User: The target is an HK97 gp10 family phage protein from Actinomycetota. How does the starting minibinder sit on it?

Target: MSNERSQREQDARRRLDMVAAAARNESAAAQVLVDEFVAEAKRRGLRPEPLQAVLLNGTRVKSDQEGWYLNSRRTLAIAPDGRFFQLLATGSFLTRFTGVRLHPSPPPIEVGRGGRDGETGDLKDFLARTLDEYSRRQA

Starting binder: QSEILEEFFEELREVFLNDAPPEVLEEVITEAPHEVDPDSLYILFAQFRQYLRSNAHEDPERSERKQEELEKLFIRLLAQ

A model of the two together, with the target as the first chain:
């Protein structure tokens, strides 16, 4: 029995725990920004709208949630209760008729991390833009 | 690489949410994309663990057992 396998697993667990702690700290900071966004959206009377998910083939399907879209691709959204949603989903042909149940994700502090094209940037900037866009639409 | 990781994360979520047997979970995890950076796998598994904890309300005891099994598989893969 090699002690090397046990050591590699202990090292992997330690590293995963360290990465997970950093991820929790990041999402906690992001959640503060999301909560502030929700409070401001409610203060302005911004009405949430039904959210659609996006299947991997690009098809949009109905979901069980409402909220505010954060980006032009409509792949990110926030619900009035402060939950954050990534709107990519897997689904079958029947999903077009039944819709999808969305499950919340921890919010990132930086949107589009690792992407090349499209929308990237700090979450706070996306949130500020979203407040302004919905304010104009409902004015 | 970002798109590949997003699709893998969604596959894991679907398998977990559909209460797949441990054998299916193991198969999905052992077939993790090979072209991705190993550090990215640590980040992905950390994010998935956080996601699972956020969504543990339906059956806390069953969810905890499945999370423990998933963590063992993650560690085994990461330690290769």
């Amino acid at each position: 029995m090699s002690n090397e396998r046990s050591q590699r697993e202990q090292d992997a667990r330690r590293r995963l725990d360290m990465v997970a702690a950093a991820a929790r700290n990041e999402s906690a900071a992001a959640q503060v920004l999301v909560d502030e966004f929700v409070a401001e959206a409610k203060r302005r009377g911004l009405r949430p709208e039904p959210l659609q998910a996006v299947l991997l083939n690009g098809t949009r399907v109905k979901s069980d949630q409402e909220g505010w879209y954060l980006n032009s691709r409509r792949t990110l959204a926030i619900a009035p209760d402060g939950r954050f949603f990534q709107l990519l989903a897997t689904g079958s042909f029947l999903t077009r008729f039944t819709g999808v149940r969305l499950h919340p994700s921890p919010p990132p502090i930086e949107v589009g991390r690792g992407g090349r094209d499209g929308e990237t940037g700090d979450l706070k900037d996306f949130l500020a833009r979203t407040l302004d866009e919905y304010s104009r639409r409902q004015a | 690489q970002s798109e590949i990781l997003e699709e893998f994360f969604e596959e894991l979520r679907e398998v977990f949410l559909n209460d797949a047997p441990p054998e299916v979970l193991e198969e999905v995890i052992t077939e993790a994309p090979h072209e991705v950076d190993p550090d990215s796998l640590y980040i992905l598994f950390a994010q998935f663990r956080q996601y699972l904890r956020s969504n543990a309300h339906e059956d806390p005891e069953r969810s905890e057992r499945k999370q423990e099994e998933l963590e063992k598989l993650f560690i085994r893969l990461l330690a290769q």

Model: The binder's third helix lies along the target helix spanning Ala12 to Ser27 and reaches the target's His103 to Pro106 loop. Its first helix meets target Leu56, Leu88 and Thr90, while its fourth covers the target stretch from Arg8 to Leu16. All structures and outcomes here are computed predictions, not measurements.

User: What does E10D+F45L do to the binder?

Model: The modelled interface deteriorates. Glu10 rests against target Thr90, which the shorter Asp10 only grazes, and binder Glu6 leaves target Leu88. Leu45 meets target Leu16 more fully than Phe45, apparently without compensating.

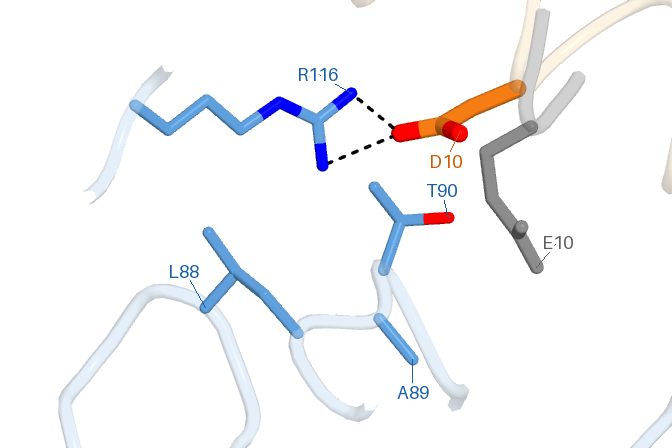
E10D near target Leu88, Thr90 and Arg116, with the old side chain gray, the new one orange and target residues blue. These views use one predicted model apiece and draw its polar contacts as dashes; the discussion ignores those that don't recur across predictions.

User: And S2Y+P38E?

Model: It is predicted to be harmless, but brings no gain and is not kept. Tyr2 leans on target Gly114, which Ser2 only brushes, and Glu38 skims target Arg15, where Pro38 has no lasting contact.

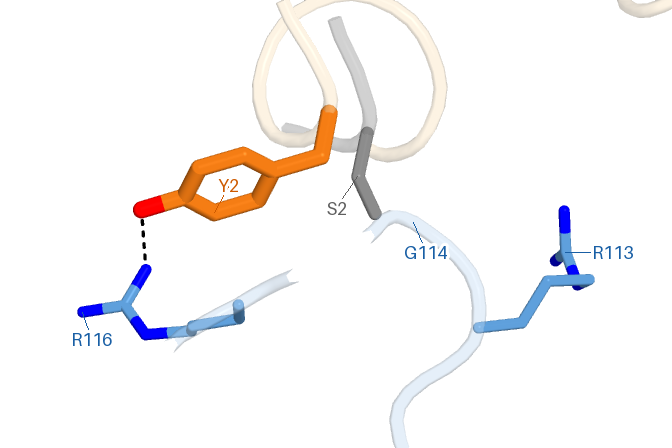
S2Y near target Arg113, Gly114 and Arg116.

User: What about S2Y+L17V+Y51F?

Model: This is a large predicted loss. Originally, binder Leu17 and Tyr51 both touch target His103. The edited binder cannot be placed reliably, so contacts cannot show which edit matters.

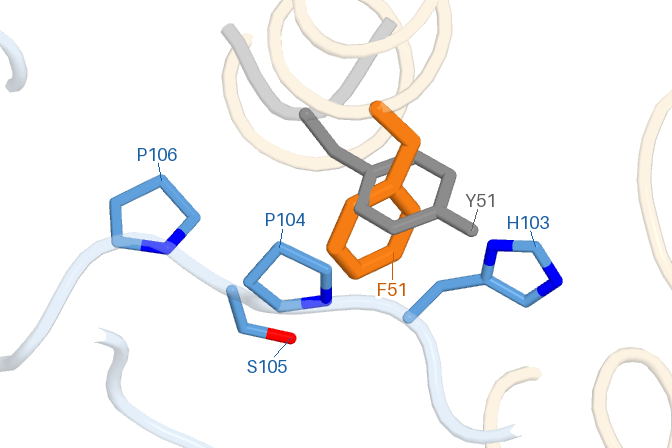
Y51F laid onto the earlier pose, beside target His103 to Pro106.

User: How does L17V+R53E+S54L fare?

Model: It outperforms the start in silico and becomes the best design so far. Leu54 lies across target Pro104, Ser105 and Pro106, where Ser54 makes no stable contact. Glu53 removes a positive charge beside target Arg24, and Val17 still touches target His103. Added nonpolar contact and reduced repulsion plausibly both contribute.

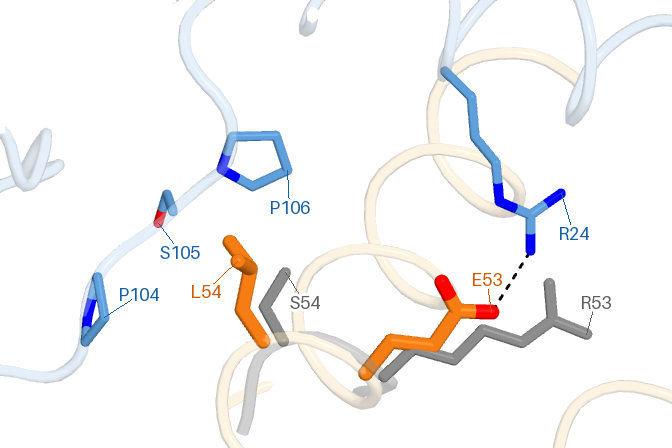
S54L and R53E with target Arg24 and Pro104 to Pro106.

User: On that design, what does A46V+Y51H+A79G do?

Model: The predicted effect is strongly negative. The binder shifts, and Gly79 gives up Ala79's hold on target Arg8 and Glu9. Val46 still meets target Val19 and Ala20, and His51 gains hydrogen bonds to target Pro104 and Ser105. Glycine may loosen the helix end, though its effect is not isolated.

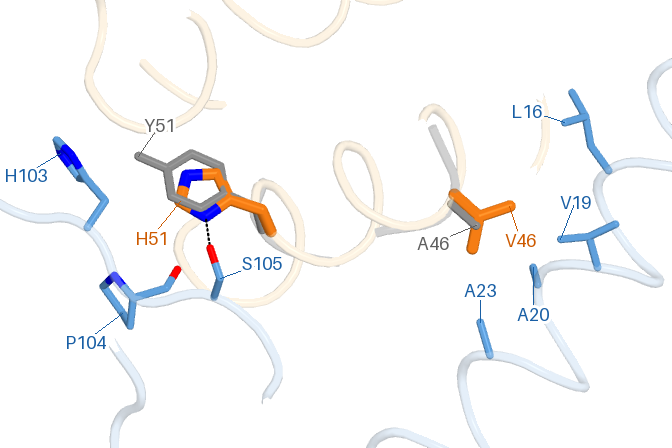
Y51H and A46V with target Val19, Ala20 and His103 to Ser105.

User: And S2Y+E10A+Y51F?

Model: The modelled interface deteriorates sharply. In the best design so far, Glu10 lies along target Leu88 to Thr90 and hydrogen-bonds to that loop's backbone. Here the binder moves, Ala10 and Tyr2 have no stable partners, and Phe51 keeps target His103 but loses Pro104 and Ser105.

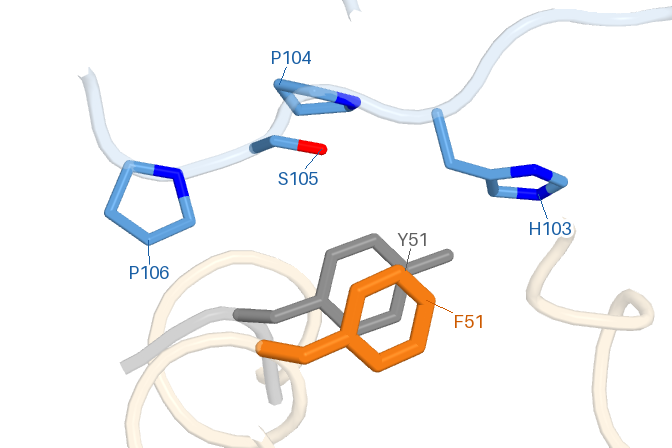
Y51F beside target His103 to Pro106.

User: What happens with Y42F+F45I+A46R?

Model: It is predicted to be very harmful, and no dependable placement emerges. Beforehand, Tyr42 covers target Ala12, Arg15 and Leu16, Phe45 grazes that leucine, and Ala46 nestles against target Val19 and Ala20. A long, charged arginine may not fit that nonpolar spot.

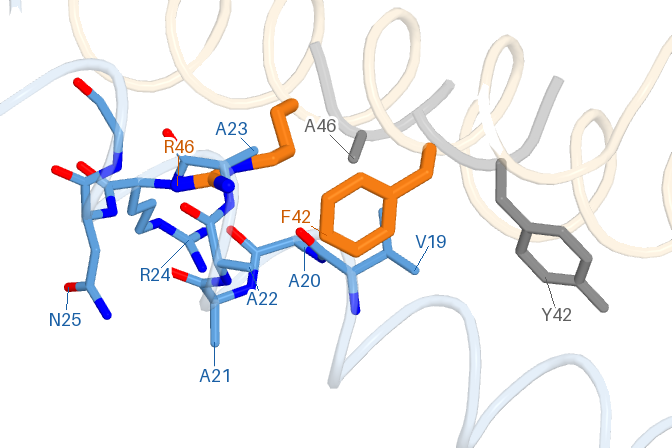
A46R and Y42F laid onto the earlier pose, near target Val19 to Glu26.

User: And Y51F+E58D?

Model: It underperforms badly in silico. Glu58 forms a salt bridge with target Arg101 and a hydrogen bond with target His103, whereas Asp58 makes neither, perhaps for lack of reach. The binder shifts, and Phe51 retains only target His103.

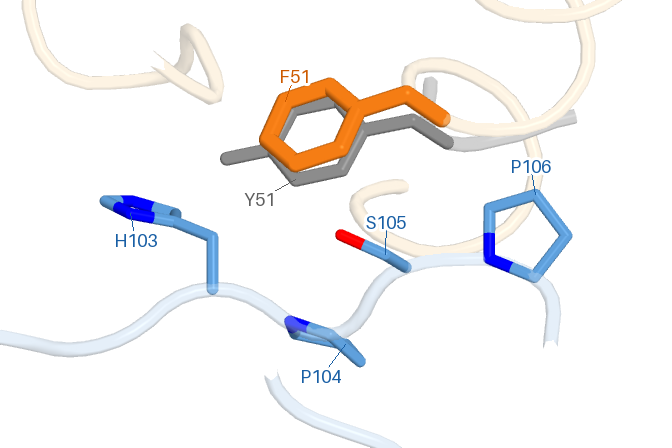
Y51F with target His103, Pro104, Ser105 and Pro106.

User: What about E6K+D39M?

Model: The predicted loss is large, and the binder's position becomes uncertain. The edits remove the acids that pair with target Arg73 and Arg15, respectively, and Lys6 may also repel the former.

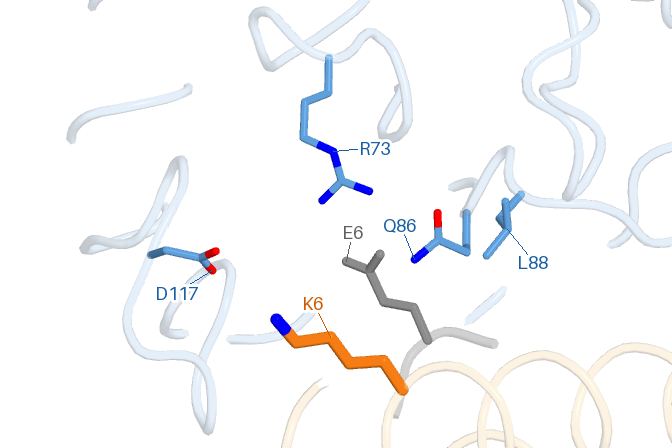
E6K laid onto the earlier pose, near target Arg73, Gln86, Leu88 and Asp117.

User: How does E10D+Y51I+E58Y do?

Model: Its predicted effect is strongly negative. As the binder moves, Asp10 loses the target's Leu88 loop, Ile51 slides from target His103 toward Pro106, and Tyr58 abandons target Arg101 and His103. These disruptions cannot be weighed separately.

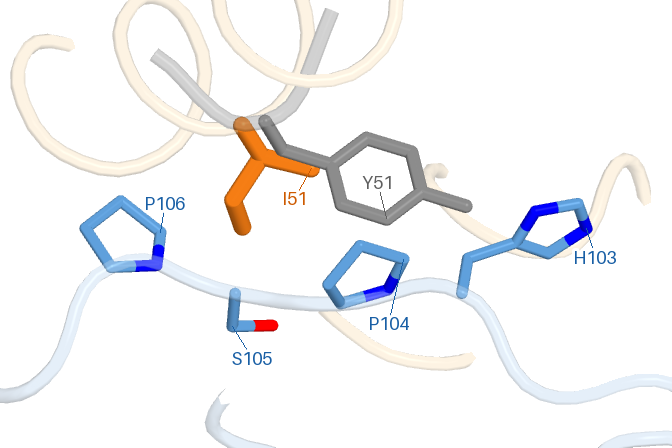
Y51I beside target His103 to Pro106.

User: And E14M+F74Y?

Model: The modelled interface deteriorates. Met14 spreads over target Leu56 and Leu88 to Thr90, where Glu14 meets only Thr90. Tyr74 keeps target Leu16 and adds Arg13 and a hydrogen bond to Glu9's backbone. However, the binder shifts and its Glu6 and Glu10 lose polar contacts, which may offset these additions.

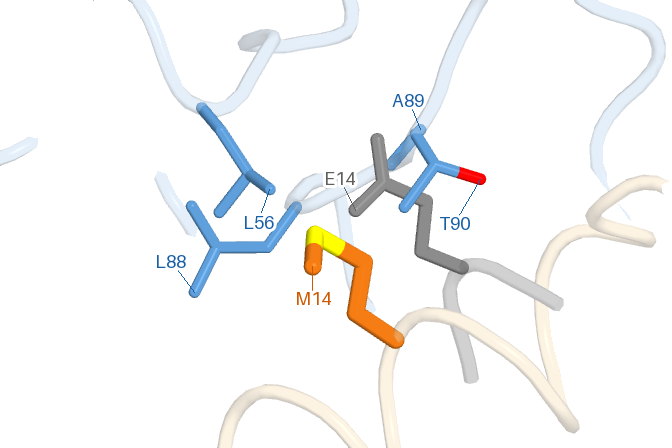
E14M with target Leu56 and Leu88 to Thr90, the old binder laid onto the new pose.

User: What does E58Q+E71R do?

Model: It is predicted to be very harmful. Arg71 turns repulsion from target Asp17 into a salt bridge, but sits near the target's positive Arg13, and binder Arg49 loses its own bridge to that aspartate. Gln58 also lets go of target Arg101 and His103.

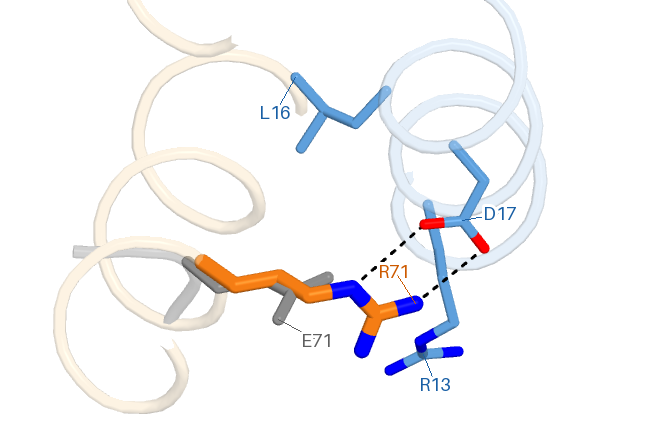
E71R among target Arg13, Leu16 and Asp17.

User: And F45E+A79G?

Model: It underperforms in silico. Gly79 keeps the backbone hydrogen bond to target Arg8 but loses alanine's close fit against Arg8 and Glu9. Glu45 puts a charge against the target's nonpolar Leu16, probably a poor match.

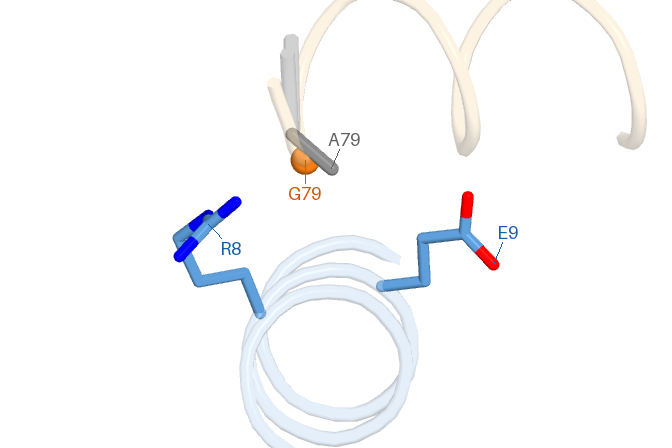
A79G beside target Arg8 and Glu9.

User: What about Q1N+N55S?

Model: The modelled interface deteriorates greatly. Asn55 touches target His103 and hydrogen-bonds to the backbone of target Pro104; the shorter Ser55 does neither, and the binder moves. Position 1 has no lasting contact either way, so N55S is the likelier cause.

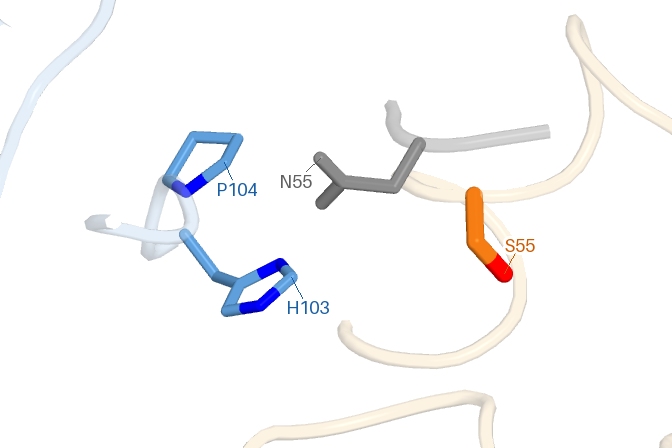
N55S beside target His103 and Pro104.

User: How does E58K+L78V fare?

Model: The predicted effect is neutral, and the best design so far stands. Lys58 loses the bridge to target Arg101 but still hydrogen-bonds to target His103, suggesting that the bridge is dispensable. Val78, like Leu78, only skims target Ala12.

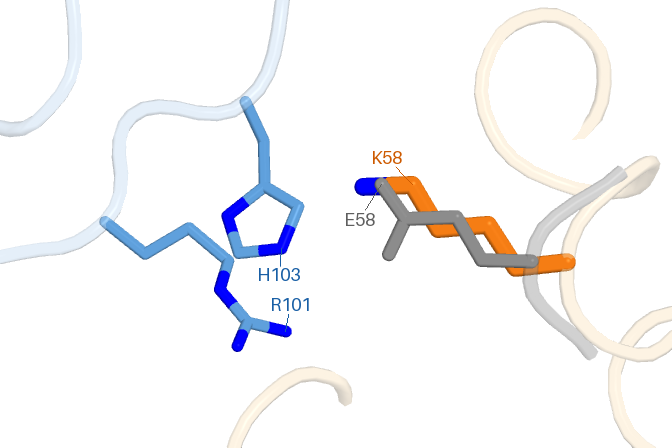
E58K with target Arg101 and His103.

User: And E10A+F45H?

Model: The modelled interface improves, making this the best design so far. His45 settles against target Leu16, which Phe45 only grazes, and binder Leu78 joins it. Ala10 keeps target Leu88 and Ala89 but loses Thr90, and binder Asp39 loses its bridge to target Arg15. Fuller coverage of the target's Leu16 may outweigh those losses.

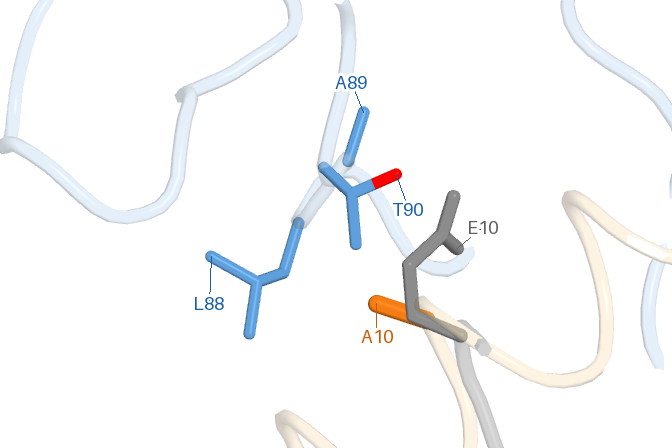
E10A beside target Leu88, Ala89 and Thr90.

User: On that design, what does E3D+Y51F do?

Model: It brings a predicted gain, and both edits are kept. Asp3 trades Glu3's salt bridge with target Arg116 for a hydrogen bond to its backbone and contact with target Gly115. Phe51 holds target His103 and Pro104 as Tyr51 does, so the hydroxyl seems unnecessary here. The earlier losses involving Y51F may reflect its accompanying edits or the surrounding sequence.

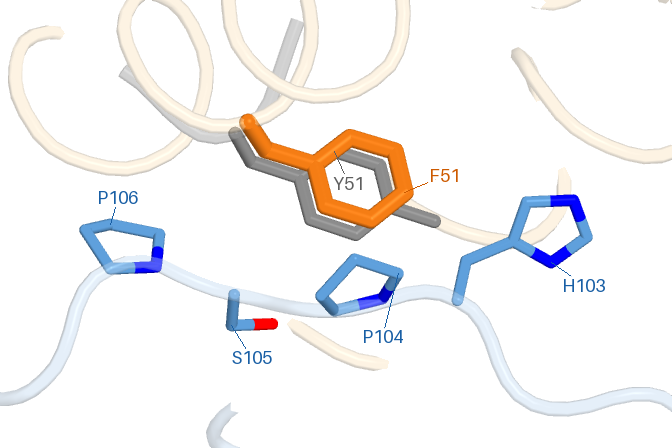
Y51F against target His103 to Pro106.

User: Which design is best overall?

Model: The one carrying E3D+E10A+L17V+F45H+Y51F+R53E+S54L. It far outperforms the start in silico, with a confidently modelled interface in which binder Glu53 forms a salt bridge with target Arg24.

Final binder: QSDILEEFFAELREVFVNDAPPEVLEEVITEAPHEVDPDSLYILHAQFRQFLELNAHEDPERSERKQEELEKLFIRLLAQ

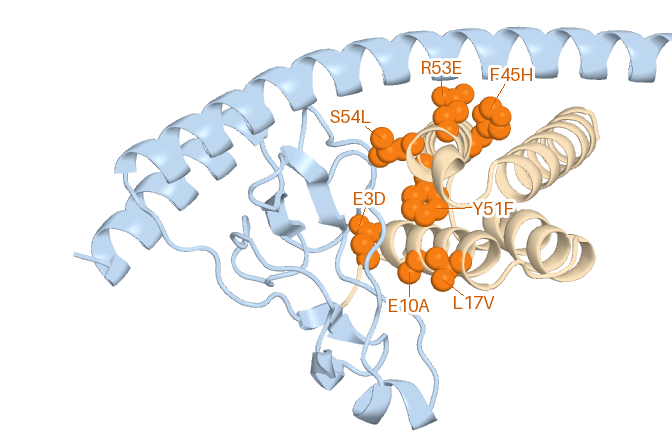
The whole final complex, target pale blue and binder pale orange, with side chains that differ from the start as orange spheres.

User: What does this target want from a binder?

Model: The predictions favor close coverage of the target's His103 to Pro106 loop, with phenylalanine or tyrosine at binder position 51, leucine at 54, asparagine at 55 to bond with the backbone, and a long, charged hydrogen-bonding side chain at 58.

Along the target helix, they favor binder Tyr42, His45, Phe74 and Leu78 around target Leu16, and alanine at binder positions 46 and 79. Binder Arg49 and Glu53 complement the charges of target Asp17 and Arg24. Near the binder's N terminus, Asp3, Glu6 and a small Ala10 suit the target loops bearing Arg116, Arg73 and Leu88, respectively.

The predictions disfavor designs with a bulky charge at 46, glycine at 79, shortened side chains at 55 or 58, or positive charges beside the target's Arg13, Arg24 or Arg73. Designs that shift the binder also fare worse, even when they add contacts. Because the edits come in groups, each single-position preference remains an inference.